# Walking a Three-Helix Binder Across a DUF2267 Domain

The target is a DUF2267 domain-containing protein from Hyphomicrobiales.

Target sequence: MAQLRMFAEEAPPPPAATVDPERVRRKLAAFLAEVRESGAQGLSLERRRLIETVVPQMTRWLPKDEAERTRKAFSEALAA

Starting binder sequence: MSEEEEFEEVKRIGEEMLNKFQEAIKGKSKKEMIKEAKKSFLEMLKVIEEKRDELSPSARRLLKLILLEQSMFILKSILASQ

The two are predicted to dock like this:
Amino acid sequence: MAQLRMFAEEAPPPPAATVDPERVRRKLAAFLAEVRESGAQGLSLERRRLIETVVPQMTRWLPKDEAERTRKAFSEALAA
Amino acid sequence: MSEEEEFEEVKRIGEEMLNKFQEAIKGKSKKEMIKEAKKSFLEMLKVIEEKRDELSPSARRLLKLILLEQSMFILKSILASQ
Repeated sequence: MAQLRMFAEEAPPPPAATVDPERVRRKLAAFLAEVRESGAQGLSLERRRLIETVVPQMTRWLPKDEAERTRKAFSEALAA
Repeated sequence: MSEEEEFEEVKRIGEEMLNKFQEAIKGKSKKEMIKEAKKSFLEMLKVIEEKRDELSPSARRLLKLILLEQSMFILKSILASQ
């Protein structure tokens, strides 16, 4: 009898199915590698704008702390 | 409209569509999420056509690239999940 544990946190139901965060991470890593290898000056204006738009969108599928770190890494890479 | 204003409009369109999609898939099964992703893709095609005369050629191309990058990636990621 588990009389001492009044409640495990009554967590909300598990999150519904979601976008696979590992695929999100792999794609973001590929974008970040591209920016680092090219430098901001090596990207066409169109490519830079695409990356600047889609990266924040993709990070919305990740846990908040990871999303923030990722956006910061991109900001730094684009500023270098 | 300036290039910067068009870029901001393109970003706004992408954000709006992502907001709608994320809301639509809350609480959905994988099968239902795939259906929502297909509906979102069709809506994206309609938005691109609706904006054709409102955006410069470069802004239209950027809008297509942004929406396609996101929609293809999202669908692949849903298909790979459990």

Every structure and every binding outcome below is a computational prediction; nothing here was measured in an experiment.

## 1. F7L and L65I

This mutant carries two mutations in the binder. F7, in helix 1, lies against the target's R49, and L65, in helix 3, rests on the target's E46. In this model, the pair renders the binder less sticky toward the target, so the starting design remains the working design. L7 still meets R49, while I65 turns to the target's L50. Binder residues I66 and E69 lose their contacts with L50 and V54, respectively. Leucine is smaller than phenylalanine and may fill the space beside R49 less well, but the two mutations cannot be separated.

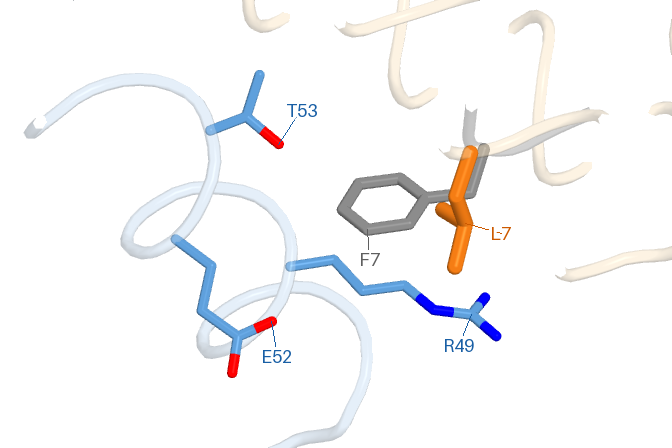
Close-up of F7L with the target's R49, E52 and T53; the old side chain is gray, the new one orange and the target's residues blue. In every panel, a dashed line is a polar contact in that particular model; the text follows the consensus of the predictions, so the two can differ.

## 2. K11I

K11 sits in helix 1 of the binder, against the target's T53. The mutation appears inconsequential for predicted binding, and K11 stays in the working design. I11 meets the target's R49 instead. Around it, the binder's F7 leaves R49 for L45 and E46, its E23 forms a salt bridge with R60, and its L18 loses R60 and W61. These gains and losses may roughly cancel.

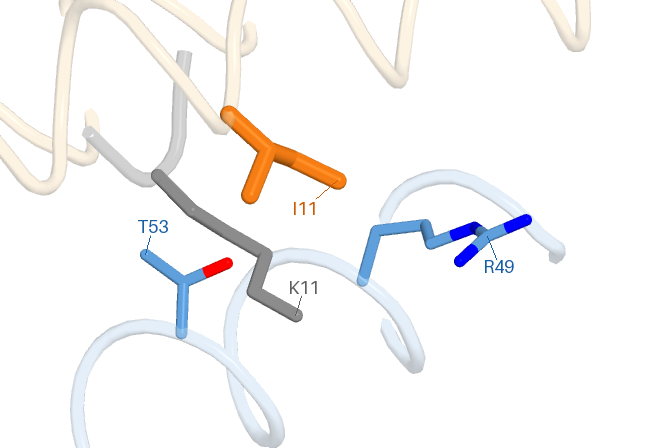
Close-up of K11I with the target's R49 and T53.

## 3. K28I and L62V

K28, in the loop after the binder's first helix, grazes the target's A16 and A17. L62, in helix 3, lies against the target's R49 and L50. Modeling suggests that, upon this double mutation, the binder loses affinity for the target, and neither change is kept. I28 makes no lasting contact, and V62 touches E46 and R49 but no longer L50. Valine is shorter than leucine, which may cost the binder that hydrophobic contact, though K28I could also contribute.

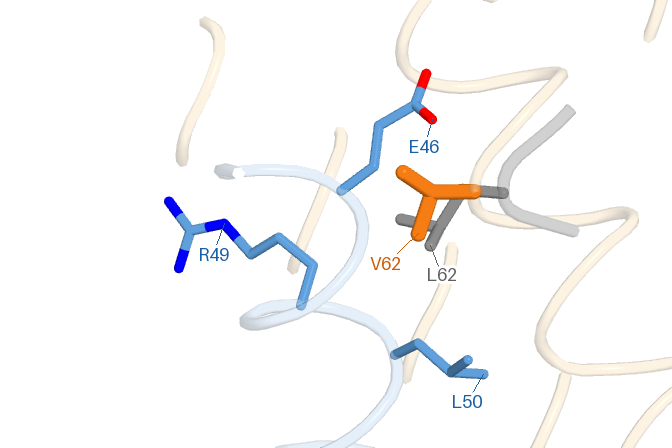
Close-up of L62V with the target's E46, R49 and L50.

## 4. E4T

E4, near the start of the binder's helix 1, forms a salt bridge with the target's R49. Against the target, the E4T mutant is predicted to perform on par with the working design, which stays as it is. T4 has no charge to offer R49 and makes no lasting contact. The model therefore seems to assign little value to this particular salt bridge.

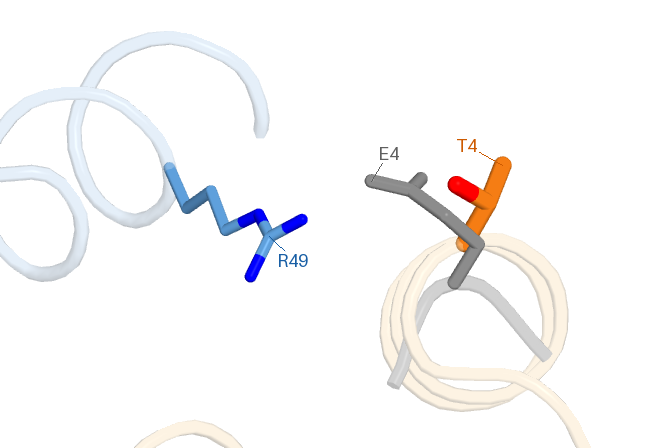
Close-up of E4T with the target's R49.

## 5. Q22E and I74A

Q22, in helix 1 of the binder, hydrogen-bonds to the target's R60 and lies against W61. I74, in helix 3, also rests on W61. In this model, the two mutations together render the binder no more or less sticky toward the target, and the working design is unchanged. E22 keeps W61 and gains a salt bridge with R60, while A74 is too short to hold W61. The backbones of the binder's S77 and the target's D20 also form a hydrogen bond, but binder residues L18, M33 and I66 lose contacts with W61, A17 and V54. The new charge pairing may offset the lost hydrophobic contact, though the pair hides what each mutation does alone.

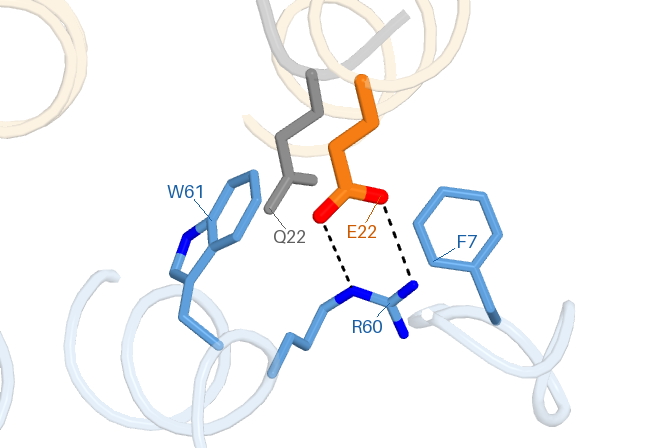
Close-up of Q22E with the target's F7, R60 and W61.

## 6. I66M and E69I

Both residues sit in the binder's helix 3. I66 lies against the target's L50, T53 and V54; E69 forms a salt bridge with K27 and touches F31 and V54. The double mutation appears inconsequential for predicted binding, so the original pair stays. M66 keeps T53 and V54 and adds Q57, while I69 gives up all its old contacts for L50. Elsewhere, the binder's K76 reaches R23, but M33 loses T18, and both R61 and L65 lose packing against E46. Fresh hydrophobic contact may compensate for the lost charge pair, though only the combination is tested.

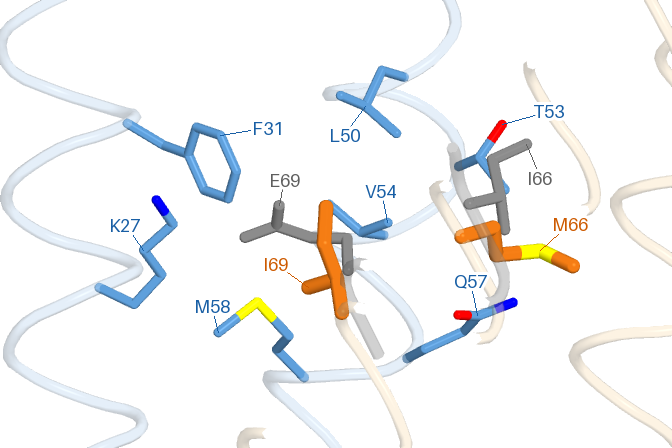
Close-up of I66M and E69I with the target's K27, F31, L50, T53, V54, Q57 and M58.

## 7. K11Y

This mutation returns to K11, which touches the target's T53. Modeling suggests that, upon K11Y, the binder loses a great deal of affinity for the target, and K11 is retained. Y11 still lies against T53, and the only listed loss is the binder's I74 from W61. The bulky ring may fit poorly here, where isoleucine is tolerated, but the contacts do not account for so large a drop.

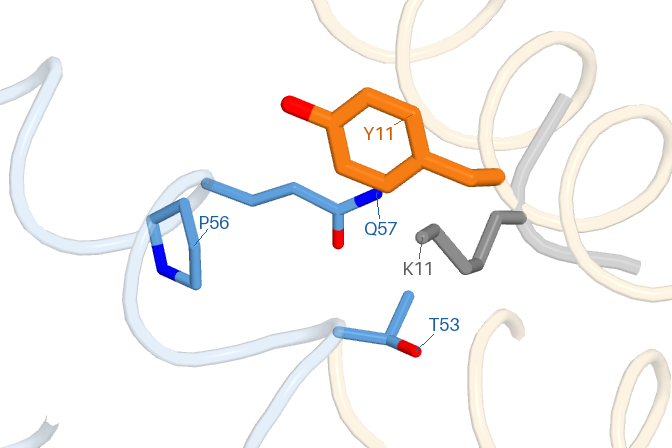
Close-up of K11Y with the target's T53, P56 and Q57.

## 8. K30S and R61N

K30, in helix 2 of the binder, skims the target's A17. R61, in helix 3, lies against the target's E46 and forms a salt bridge with it. Against the target, this double mutant is predicted to perform worse than the working design, which stands. S30 makes no lasting contact, N61 keeps only a hydrogen bond to E46, and the binder's L65 gains L50. Asparagine is neutral, so losing the attraction between opposite charges is a likely cost, although K30S may share the blame.

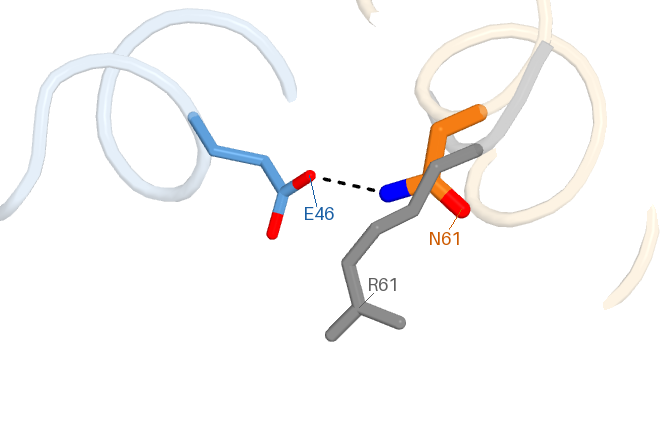
Close-up of R61N with the target's E46.

## 9. E3Y

E3, near the binder's N-terminus, comes only marginally close to the target's R49. In this model, E3Y renders the binder no more or less sticky toward the target, and E3 stays. Y3 lies against the target's L45. The hydrophobic contact gained may be balanced by the negative charge lost near R49.

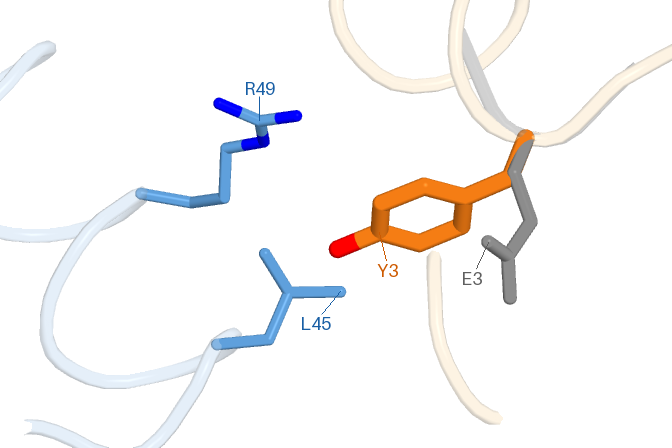
Close-up of E3Y with the target's L45 and R49.

## 10. S29V

S29 belongs to the loop between the binder's first two helices, at the fringe of the target's A17. The mutation appears strongly detrimental to predicted binding and is not carried forward. The model does not settle on a reliable placement for this mutant, so there are no new contacts to read. S29's slight contact with A17 does not explain the size of the effect.

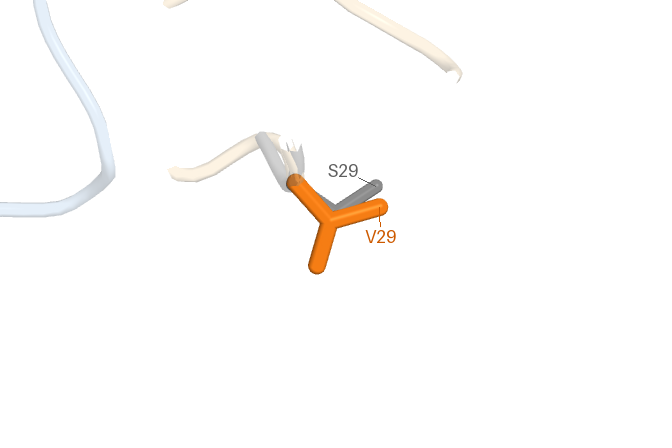
Close-up of S29V, with the mutant laid onto the earlier design's pose; no target residue is close enough to be drawn.

## 11. E15Q

E15, in helix 1 of the binder, has light contact with the target's Q57 and R60. Modeling suggests that, upon E15Q, the binder retains its affinity for the target, and the working design keeps E15. Q15 has the same light contacts. Glutamine is close to glutamate in size and still polar, which may be enough here.

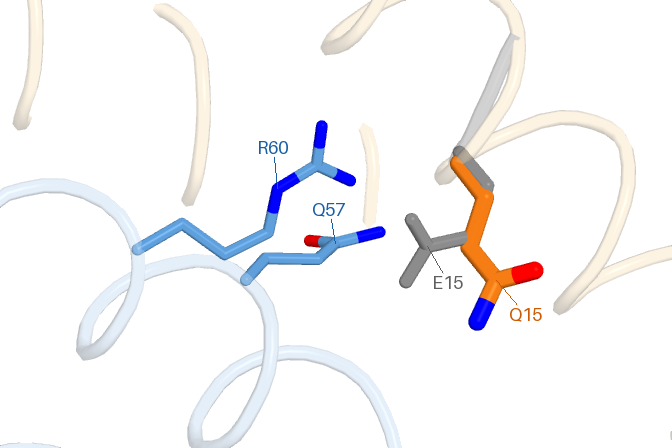
Close-up of E15Q with the target's Q57 and R60.

## 12. F7W

F7 comes up again, still lying against the target's R49. Against the target, the F7W mutant is predicted to perform worse than the working design, so F7 remains. W7 touches both R49 and E52, but the whole pose shifts and the binder's M33 loses A17. Tryptophan is larger than phenylalanine, and making room for it may disturb the fit.

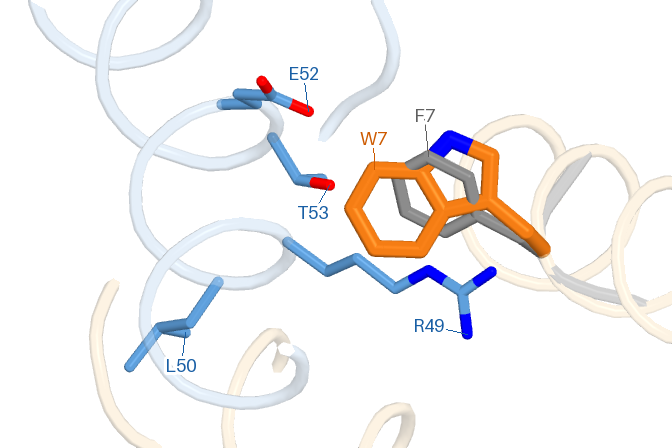
Close-up of F7W with the target's R49, L50, E52 and T53, the old binder laid onto the new pose.

## 13. L62R

L62 lies against the target's R49 and L50. In this model, L62R renders the binder far less sticky toward the target, and L62 is kept. No trustworthy placement emerges, so the new contacts are unknown. Judging from the original site, arginine would bring a positive charge close to the target's own R49, where repulsion is likely.

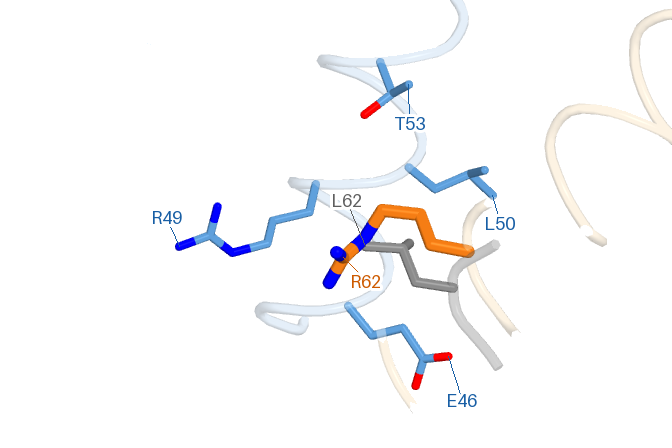
Close-up of L62R with the target's E46, R49, L50 and T53.

## 14. G14S and S77N

G14, in the binder's helix 1, brushes the target's Q57, and S77, in helix 3, lies against V19. Together the mutations appear beneficial to predicted binding, and both are carried into a new working design. S14 hydrogen-bonds to Q57, while N77 keeps V19 and adds R23. The binder's L18 loses R60 and W61, and its F21 loses W61. The added polar contacts may outweigh those losses, but the gain belongs to the pair.

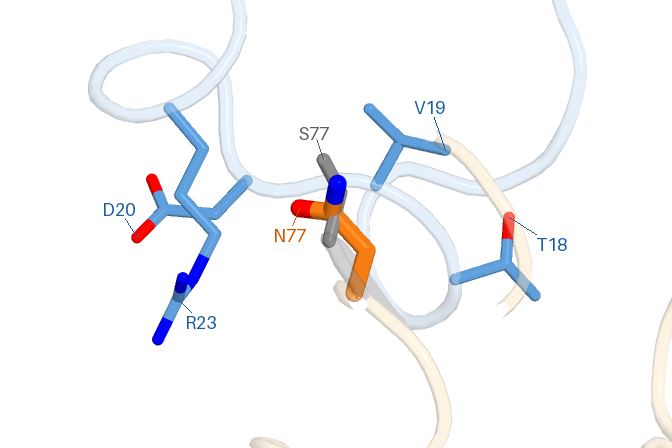
Close-up of S77N with the target's T18, V19, D20 and R23.

## 15. E15V and Q70R

In the new working design, E15 hydrogen-bonds to the target's Q57 and forms a salt bridge with R60. Q70, in the binder's helix 3, also hydrogen-bonds to Q57 and lies against V54 and M58. Modeling suggests that, upon this double mutation, the binder loses much of its affinity for the target, and both residues are retained. The mutant has no dependable pose. Valine cannot replace E15's polar and charged contacts, a likely part of the problem, but Q70R may matter just as much.

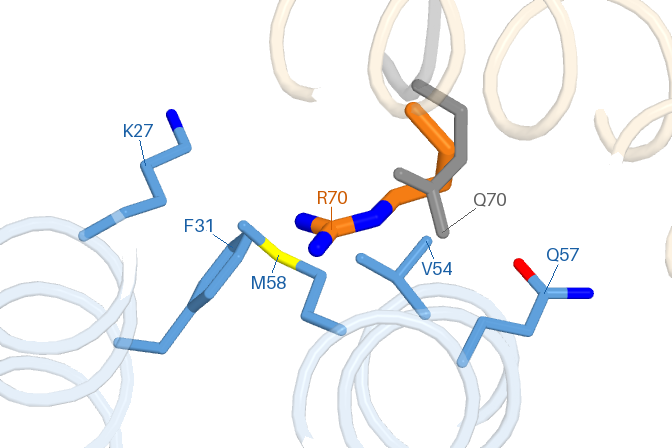
Close-up of Q70R with the target's K27, F31, V54, Q57 and M58, the mutant laid onto the earlier design's pose.

## 16. I25L

I25, in helix 1 of the binder, makes no lasting target contact in the current model. Against the target, the I25L mutant is predicted to perform better than the working design, and it takes over that role. L25 has no lasting contact either. Elsewhere, the binder's F73 gains W61, while N19 loses its hydrogen bond to R60 and Q22 loses W61. The extra aromatic contact may help, but the contacts leave the improvement largely unexplained.

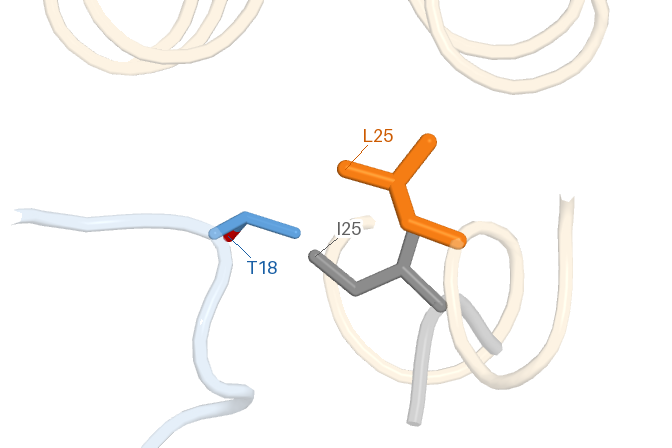
Close-up of I25L with the target's T18.

## 17. L65H

L65, in the binder's helix 3, rests on the target's E46. In this model, L65H renders the binder far less sticky toward the target, so L65 stays. H65 hydrogen-bonds to E46, and the binder's Q70 gains V54, but L18 loses Q57 and E69 loses V54. Swapping a hydrophobic side chain for a polar one may be costly here, though the contacts do not explain the scale of the loss.

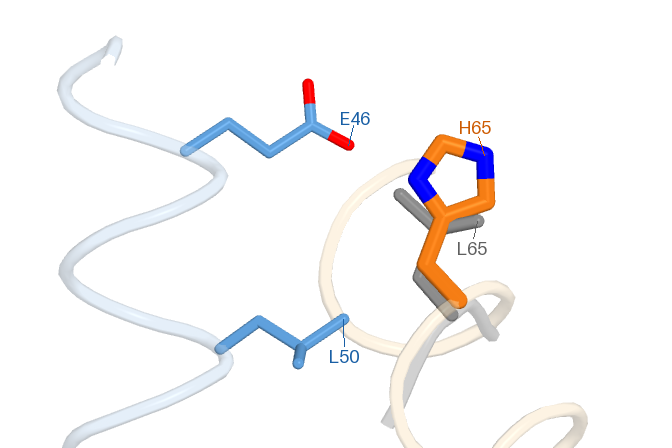
Close-up of L65H with the target's E46 and L50.

## The final design

The best design overall is the I25L mutant, which also carries G14S and S77N. Its binding is predicted to be far stronger than that of the starting design.

Final binder sequence: MSEEEEFEEVKRISEEMLNKFQEALKGKSKKEMIKEAKKSFLEMLKVIEEKRDELSPSARRLLKLILLEQSMFILKNILASQ

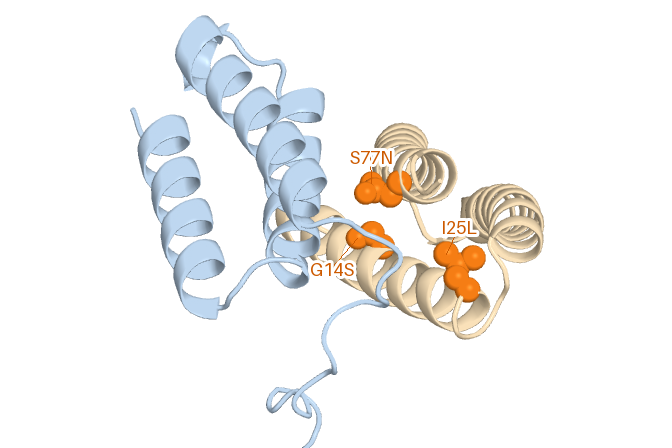
The whole final complex, with the target pale blue, the binder pale orange and the side chains that differ from the start shown as orange spheres.

## What this target wants from a binder

The predictions favor a binder whose helix 3 carries most of the interface. Leucine suits position 62, beside the target's R49 and L50: arginine there is strongly disfavored, and valine fares worse in a pair. Leucine also looks best at 65, where histidine does badly. F73 reaches a broad patch from V19 to W61, but no mutation tests it. Arginine at 61 matches the charge of the target's E46, although its replacement is tested only alongside another change.

On helix 1, the predictions favor phenylalanine at 7, since neither the larger tryptophan nor, in a pair, the smaller leucine does as well. Position 11 accepts lysine or isoleucine but not tyrosine. Position 15 accepts glutamate or glutamine, and valine there belongs to a failing pair. Serine at 14 and asparagine at 77 add polar contacts and are favored together.

Not every contact counts equally: losing E4's salt bridge changes little. Nor do contacts tell the whole story, since S29V is strongly disfavored and I25L favored without a clear explanation at the interface. The safest course is to avoid placing positive charge beside R49, bulky rings at position 11, and valine at position 29.